# Side-chain swaps in a minibinder for a Geosporobacter PRC-barrel protein

The target is a PRC-barrel domain-containing protein from Geosporobacter, possibly a single domain of the full protein.

Target sequence: MLKRGSDIIGLPVICLENGNKKGEIKDILFDSERMLLTAVLVAEGGLLHSSRIIYYQNISCFGEDAIMIQKSSFIEHVPMHYKNPFQFHTRHNILDLEVLTEEGQNIGMVQDLLLDIQKGKIIALILTDGLFHDLAEGRPLLPLAQEISFNDLSVIVPTEMKNEVQYHTGGLKKILALE

The binding site combines the target's N-terminus, nearby strands, and helices and loops toward its C-terminus, mixing hydrophobic and charged side chains. The binder has 64 residues and meets this surface mainly through its strands.

Starting binder: MVEFTATALGYIEDGDDTLAFFRTEDGDLFPLPDPPEDYVDGAEYTVRASADGDDITVDVELVD

Here is the predicted structure of the unmutated complex.
């Protein structure tokens, strides 16, 4: 089952043991080396700089209208005291980053993540060049590989990855042109 | 017409539209609007695609 990161953001968290709403999804945390969905962020830290997260393995269901967890104790407090962005990448921090090749070619900007929530994987970046308004108009997709570098202002990819960008019908046009 | 095999990855909904995703054996990712009624995540499909100018026609058939 696939979802965009934006399909998850803002969903309520419902605890199955008591039916209580425990907050809303604020962000998605992922491991950029393995391209794995690590956790979702429910709340940001206040004066103590702590955040409330739910690890992926503790999510019972990614529903259409809610995220379901068994127990409220699966919402864990993680200190953000050290502010080490290298332990977690977040969807929020990568939005609107330019995607550049190692030779400086701009291939788009990050608009969203495409997630396989059954496998807990990030399978692509959804890109924009500022001209597209929806997926039916053919937003480019960058299938993810291990050699992607996420920086404060950009995403750096190997030059050969520019050829792996998939447009809506462009992927089919590429395949058809080979014949 | 080109014929190839692809694996279904799943679908997403965007308003009234449904967009299914496939991955080819070579790792190419492509979406398909209006997926077949027998769309099954993880299943293999025979894809038959052709172009007439800018118009692309796609037919997918579940592989048993």
């Amino acid at each position: 089952m696939l979802k965009r990161g934006s399909d998850i953001i803002g969903l309520p968290v419902i605890c199955l043991e008591n039916g209580n709403k425990k907050g809303e999804i604020k962000d998605i945390l992922f491991d950029s080396e393995r391209m794995l969905l690590t956790a979702v962020l429910v709340a940001e830290g206040g004066l103590l700089h702590s955040s409330r997260i739910i690890y992926y393995q503790n999510i019972s269901c990614f529903g259409e209208d809610a995220i379901m967890i068994q127990k409220s104790s699966f919402i864990e407090h993680v200190p953000m005291h050290y502010k080490n962005p290298f332990q977690f990448h977040t969807r929020h921090n990568i939005l609107d980053l330019e995607v550049l090749t190692e030779e400086g070619q701009n291939i788009g900007m990050v608009q969203d993540l495409l997630l396989d929530i059954q496998k807990g994987k990030i399978i692509a970046l959804i890109l924009t060049d500022g001209l597209f308004h929806d997926l039916a108009e053919g937003r480019p997709l960058l299938p993810l590989a291990q050699e992607i570098s996420f920086n404060d202002l950009s995403v750096i990819v190997p030059t050969e990855m520019k050829n792996e960008v998939q447009y809506h019908t462009g992927g089919l046009k590429k395949i058809l042109a080979l014949e | 017409m080109v014929e190839f095999t692809a694996t279904a990855l799943g679908y997403i909904e965007d308003g009234d539209d449904t967009l299914a995703f496939f991955r080819t054996e070579d790792g190419d990712l492509f979406p398909l609007p209006d997926p077949p009624e027998d769309y099954v995540d993880g299943a293999e499909y025979t894809v038959r695609a052709s172009a007439d100018g800018d118009d692309i026609t796609v037919d997918v058939e579940l592989v048993d």

All structures and outcomes here come from comparing computed models, not from measurements. Each candidate makes its swaps in the current lead, the best binder so far.

Candidate 1. Isoleucine 12 goes to arginine and arginine 23 to glutamate. Ile12 rests against target Leu2, Lys3, Arg4, Leu114 and Leu135, while Arg23 grazes target Ile123 and Pro143. The pair is likely detrimental to predicted binding, so the starting design stays. No reliable binding arrangement emerges. A positive charge among the target's leucines, beside its Lys3 and Arg4, is a plausible cause, though Glu23 may contribute.

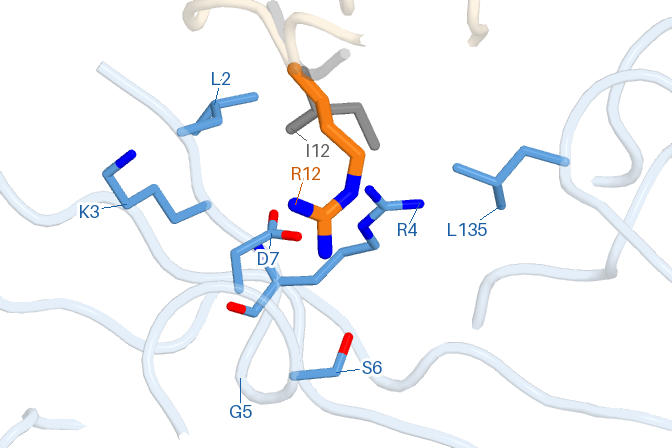
Isoleucine 12 (gray) to arginine (orange), overlaid on the earlier pose, with target residues including Leu2, Lys3 and Arg4 in blue. The close-ups each come from a single predicted structure, whose polar contacts are dashed; the text counts only contacts that most of the models share.

Candidate 2. Isoleucine 12, in that same patch, goes to leucine, and proline 31, which touches target His168, to phenylalanine. In predicted binding, these swaps make the binder superior, and it becomes the current lead. Leu12 keeps the patch except Leu135, and Phe31 still meets His168. Binder Tyr11 and Leu29 gain backbone hydrogen bonds with target Leu2 and Gly171, respectively. Replacing proline frees a backbone NH and may let the strand settle closer, but neither swap is isolated.

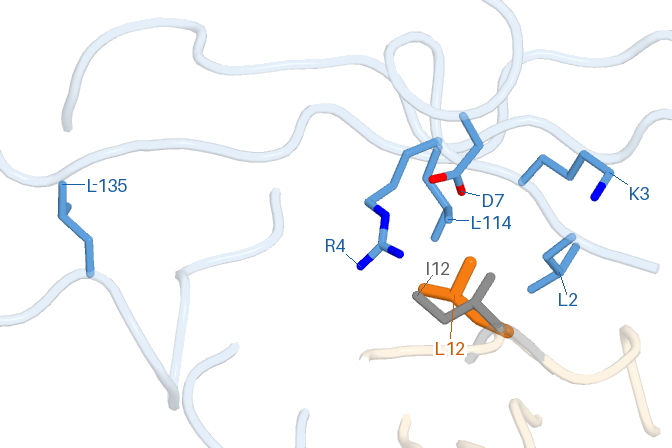
Isoleucine 12 to leucine, with target Leu2, Arg4, Leu114 and Leu135.

Candidate 3. Leucine 12 returns to isoleucine and isoleucine 56 goes to leucine. Leu12 touches target Leu2, Lys3, Arg4 and Leu114; Ile56 touches target Leu172, Lys173 and Leu176. With these swaps, the binder is expected to bind about as before, and the lead stands. Ile12 gives up Lys3, Leu56 meets target Thr169 and Leu172, and the recently gained backbone bonds disappear. Both positions seem to accept either hydrophobic isomer.

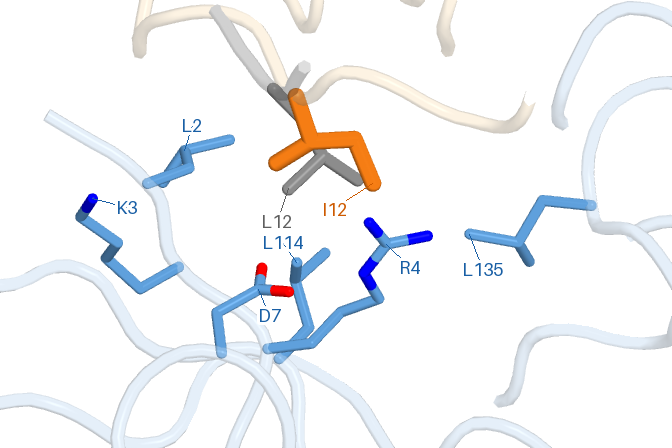
Leucine 12 to isoleucine, with target Leu2, Lys3, Arg4 and Leu114.

Candidate 4. Leucine 29 goes to isoleucine. Leu29 lies against target Pro143 and bonds through its backbone to target Gly171. Carrying this swap, the modelled complex appears about as stable as the current lead, which is retained. Ile29 preserves both interactions, although binder Phe31 loses target His168. In this pose, moving the side chain's branch apparently offers little.

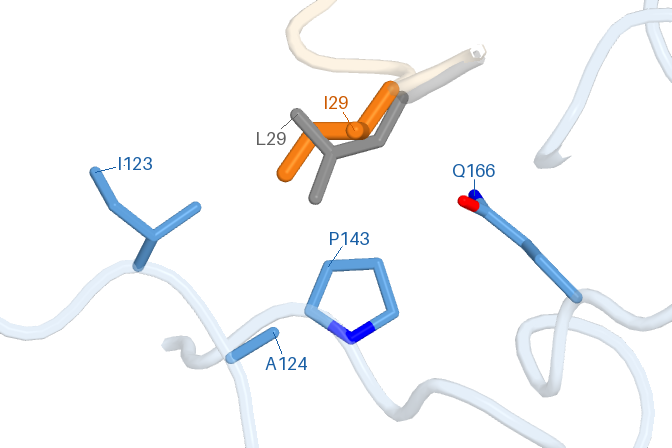
Leucine 29 to isoleucine, with target Ile123, Pro143 and Gln166.

Candidate 5. Aspartate 14, salt-bridged to target Arg4, goes to leucine, and serine 50, at the interface's fringe, to aspartate. Against the target, this variant is predicted to perform worse than the current lead and is dropped. Its placement is uncertain. Leucine's side chain can form neither a salt bridge nor a hydrogen bond, which may matter here, but Asp50 could share the blame.

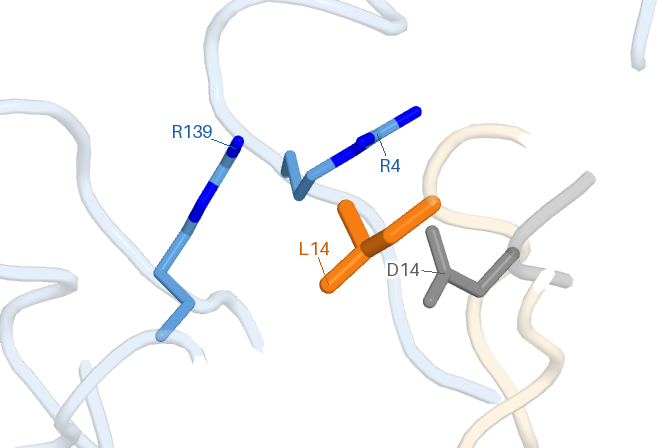
Aspartate 14 to leucine, with target Arg4 and Arg139.

Candidate 6. Leucine 12 goes to aspartate and isoleucine 56 to glutamate. The old residues contact the target's Leu2 and Leu114 patch and its Leu172 and Leu176 patch, respectively. The swaps are likely very detrimental to predicted binding and are discarded. No dependable complex forms in the model. Burying carboxylates against leucines probably costs more than the target's nearby positive charges can repay.

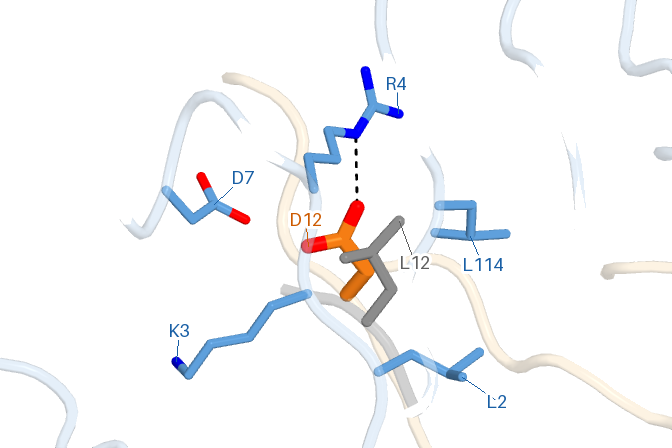
Leucine 12 to aspartate, with target Leu2, Arg4, Asp7 and Leu114.

Candidate 7. Aspartate 14 goes to asparagine and phenylalanine 30 to isoleucine. Asp14 pairs with target Arg4, and Phe30 contacts target Gly170 and Leu172. In modelled binding, the pair makes the binder far superior, and it becomes the current lead.

The binder shifts on the target. Asn14 leaves Arg4, touches target Gly138 and hydrogen-bonds to the backbone of target Arg139 and Tyr167. Ile30 meets target Gly171 and Leu172. Binder Leu12 leaves target Leu2 and Lys3, while binder Leu9 and Asp16 gain backbone bonds with target Met1 and Ala136, respectively. An amide can donate hydrogen bonds where a carboxylate cannot, which may favor the new pose, though Ile30 could be just as responsible.

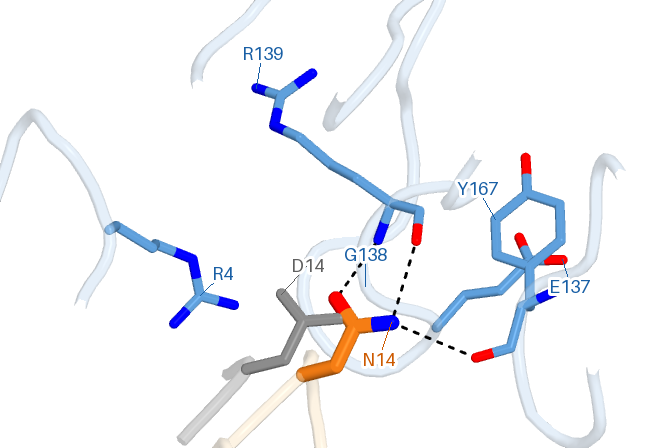
Aspartate 14 to asparagine, with the old binder overlaid on the new pose beside target Arg4, Gly138, Arg139 and Tyr167.

Candidate 8. Leucine 29, now against target Ile123 and Pro143, goes to isoleucine. With this swap, the binder is predicted to bind more tightly and becomes the current lead. Ile29 keeps the same partners, so its own contacts do not explain the gain. Elsewhere, binder Leu12 reaches target Leu141, binder Phe21 trades Leu141 for target Ile123, and binder Arg23 forms a salt bridge with target Asp116. The same swap was neutral in candidate 4, so its value seems to depend on the surrounding pose.

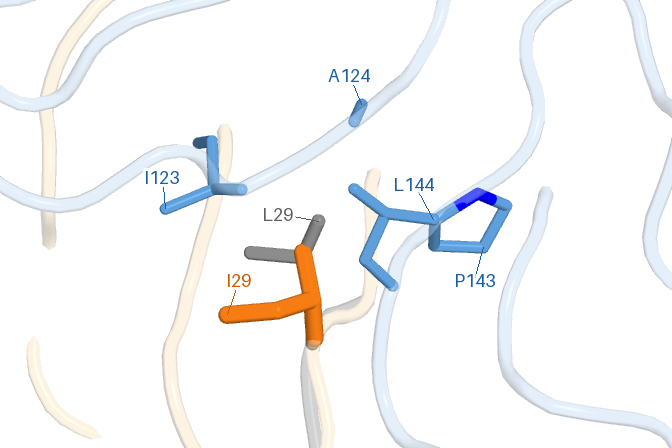
Leucine 29 to isoleucine, with target Ile123, Pro143 and Leu144.

Candidate 9. Phenylalanine 4, touching target Leu172 and Ile175, goes to methionine, and isoleucine 29, against target Ile123 and Pro143, to valine. The modelled complex appears about as stable as the current lead, so neither swap is kept. Met4 retains only Ile175, Val29 keeps both partners, and binder Asp28 loses its salt bridge with target Lys174. Valine branches at the beta carbon as isoleucine does, which may let it stand in.

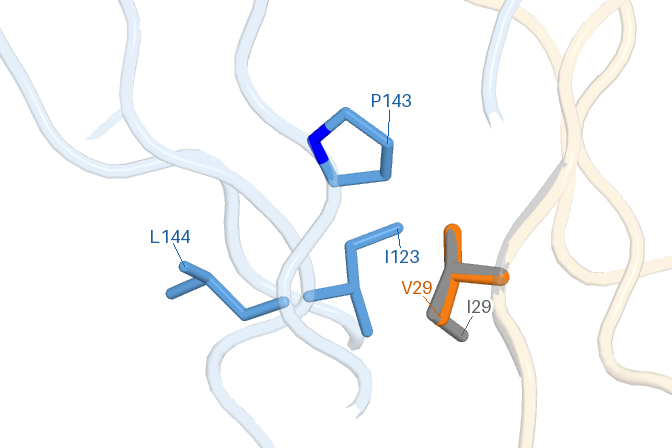
Isoleucine 29 to valine, with target Ile123, Pro143 and Leu144.

Candidate 10. Proline 33, resting on target His168 and Thr169, goes to isoleucine. The variant is predicted to perform on par with the current lead, which stays. Ile33 touches His168 and uses its backbone to hydrogen-bond with both residues. These bonds may merely offset the loss of proline's rigidity.

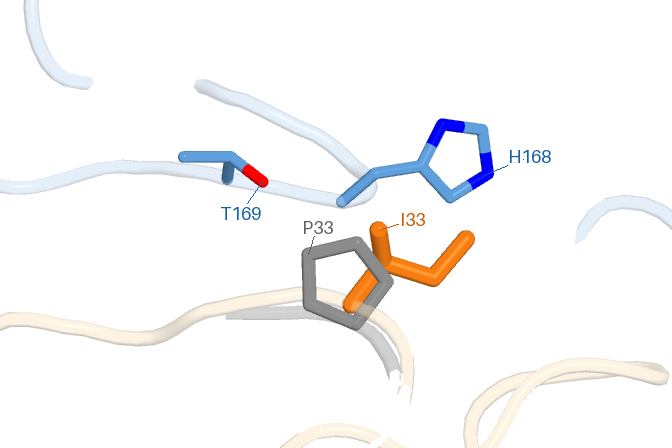
Proline 33 to isoleucine, with target His168 and Thr169.

Candidate 11. Glutamate 13 goes to proline and phenylalanine 31 to isoleucine. Glu13's backbone bonds to target Arg4. Phe31 now sits among target Leu141, Pro143, Gln166, His168, Thr169 and Gly170, with a backbone bond to Gly170. The pair is likely very detrimental to predicted binding and is dropped. Both hydrogen bonds survive, but Ile31 loses its packing with Leu141, Pro143, His168 and Gly170, and binder Asn14 loses its bond to target Tyr167. Isoleucine probably underfills the ring's space, although proline may also strain its strand.

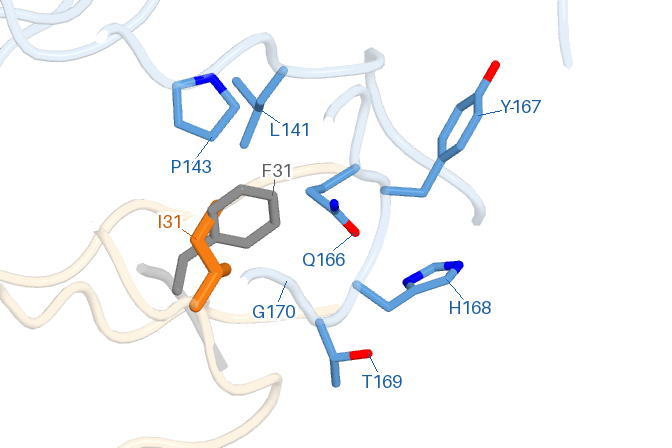
Phenylalanine 31 to isoleucine, with target Leu141, Pro143, Gln166 and Thr169.

Candidate 12. Arginine 23 goes to glutamine. Arg23 bridges to target Asp116 but also lies near the like-charged target Lys121. In predicted binding, the swap leaves the binder on par with the current lead, and it is not adopted. Gln23 only brushes target Lys119 and Lys121. Removing an attraction and a repulsion together may balance out.

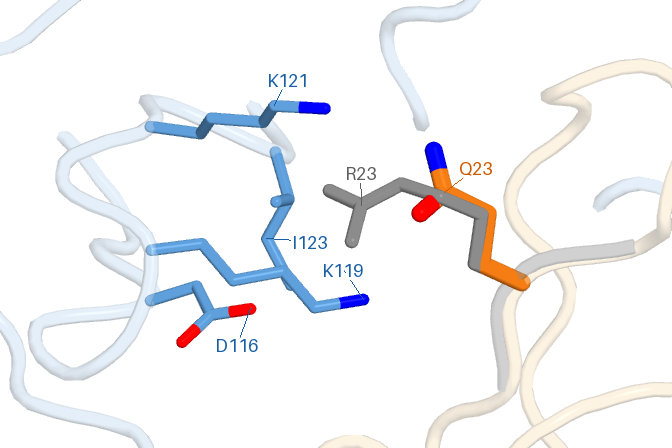
Arginine 23 to glutamine, with target Asp116, Lys119 and Lys121.

Candidate 13. Aspartate 28 goes to leucine and phenylalanine 31 to tyrosine. Asp28 touches target Ala145 and pairs with target Lys174; Phe31 occupies the pocket by target Leu141 and Pro143. With these swaps, the binder is expected to bind far more loosely, and the lead stands. The pose shifts, and Leu28 meets target Ile175 instead. Tyr31 hydrogen-bonds to the backbone of target Leu135 and touches Leu135, Leu141 and Gly170, leaving the rest of the pocket. The hydroxyl's need for a partner may pull the ring away, though Leu28's effect cannot be separated.

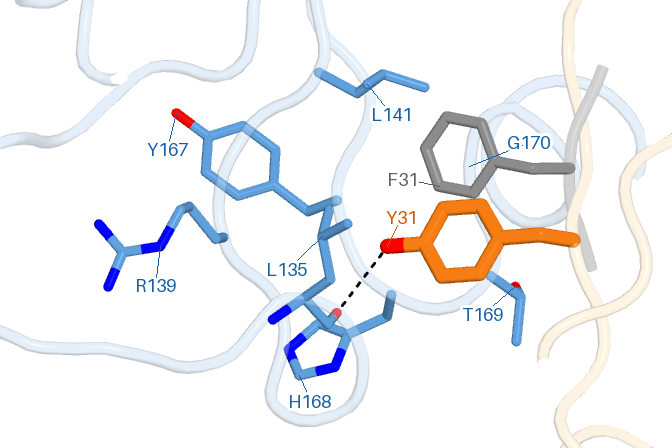
Phenylalanine 31 to tyrosine, with target Leu135, Leu141 and Gly170.

Candidate 14. Aspartate 16 goes to glutamate and aspartate 17 to tyrosine. Asp16 touches target Ala136 and shares a backbone bond with it, while Asp17 hydrogen-bonds to target His168. The modelled complex appears far less stable than the current lead, which is retained. The binder has no trustworthy placement. Larger side chains may disturb this loop and the start of the next strand, or cost the His168 bond.

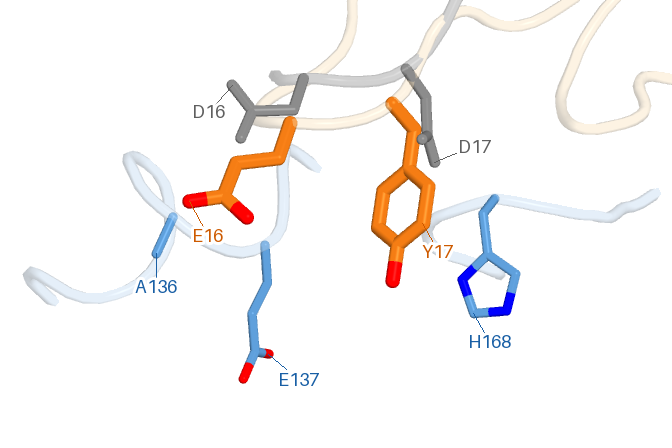
Aspartate 17 to tyrosine and aspartate 16 to glutamate, with target Ala136, Glu137 and His168.

Candidate 15. Asparagine 14, bonded to the backbone of target Arg139 and Tyr167, returns to aspartate, and phenylalanine 31, in its pocket, goes to glutamine. The variant is predicted to perform far worse than the current lead and is discarded. The model cannot place it with confidence. Losing either the amide's hydrogen-bond donors or the ring's nonpolar bulk could explain this.

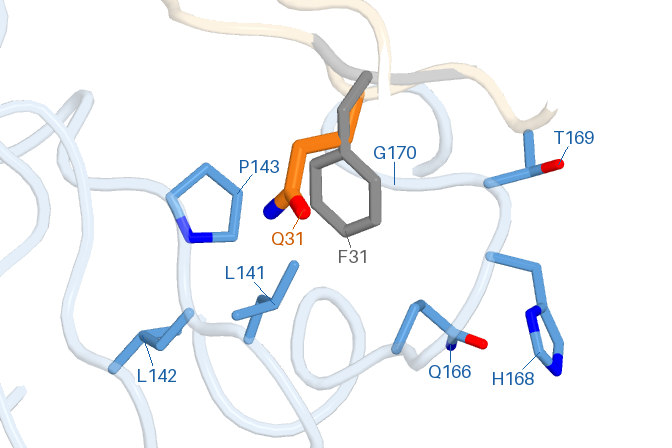
Phenylalanine 31 to glutamine, overlaid on the earlier pose with target Leu141, Pro143 and His168.

Candidate 16. Aspartate 16, against target Ala136, goes to arginine, and phenylalanine 31, against target Leu141, Pro143 and their neighbors, to lysine. The swaps are likely very detrimental to predicted binding, so the lead stays. No convincing arrangement emerges. A charged, flexible lysine probably substitutes poorly for the ring, and Arg16 may also unsettle the binder's loop.

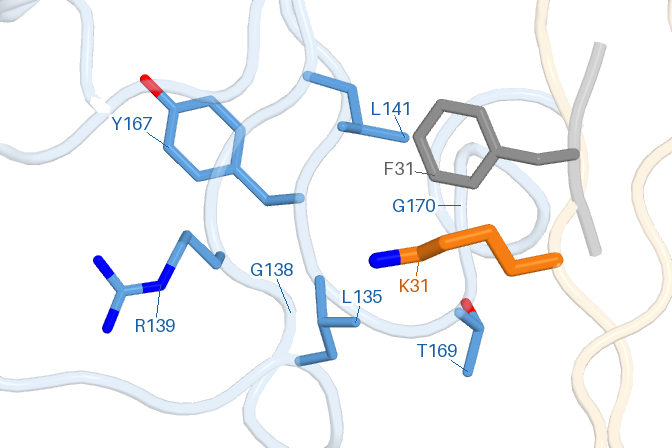
Phenylalanine 31 to lysine, with target Leu135, Arg139, Leu141 and Gly170.

Candidate 17. Arginine 23, between target Asp116 and Lys121, goes to leucine. In predicted binding, this leaves the binder on par with the current lead, and the swap is not kept. Leu23 makes no lasting contact with the target. As with glutamine, the salt bridge appears dispensable.

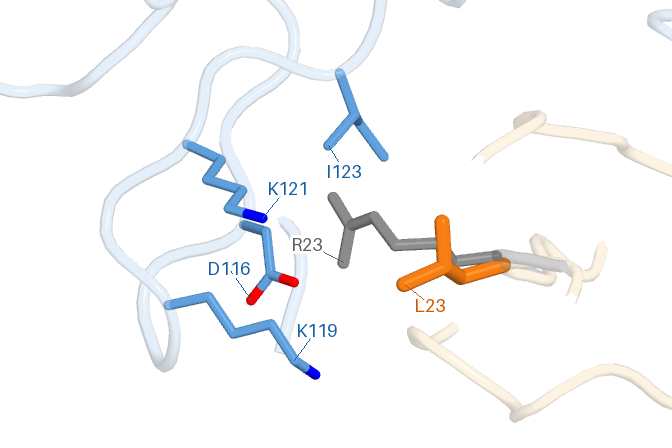
Arginine 23 to leucine, with target Asp116, Lys119 and Lys121.

The best design overall is candidate 8, which carries Leu12, Asn14, Ile29, Ile30 and Phe31. It is predicted to bind far better than the start, with a confidently modelled interface.

Final binder: MVEFTATALGYLENGDDTLAFFRTEDGDIIFLPDPPEDYVDGAEYTVRASADGDDITVDVELVD

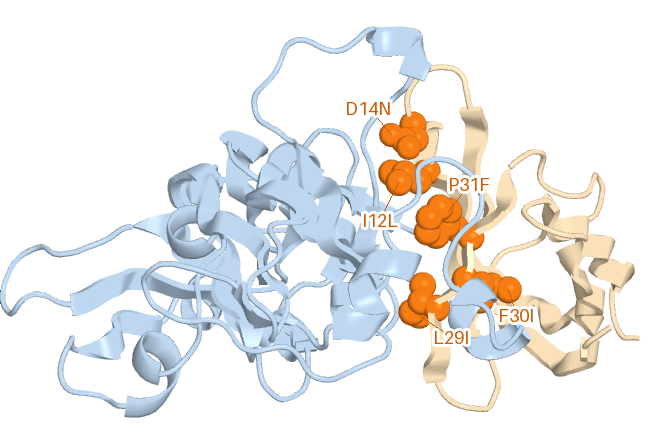
The final complex, with the target pale blue, the binder pale orange and the side chains that differ from the start as orange spheres.

The predictions favor a hydrophobic strand at binder positions 29 to 31: a beta-branched residue against target Ile123 and Pro143, isoleucine against target Leu172, and phenylalanine between target Leu141, Pro143 and the loop around His168. Every candidate replacing that phenylalanine fares far worse, though always alongside another swap. The models also favor leucine or isoleucine at binder position 12, near target Leu114, and at 56, against the target's C-terminal helix. Asparagine at 14 and short aspartates at 16 and 17 supply polar anchors. Binder positions 4, 23 and 33 tolerate some change. The swaps to avoid, on these paired comparisons, are charges at 12, 31 or 56, a smaller or more polar residue at 31, leucine at 14, and added bulk at 16 and 17.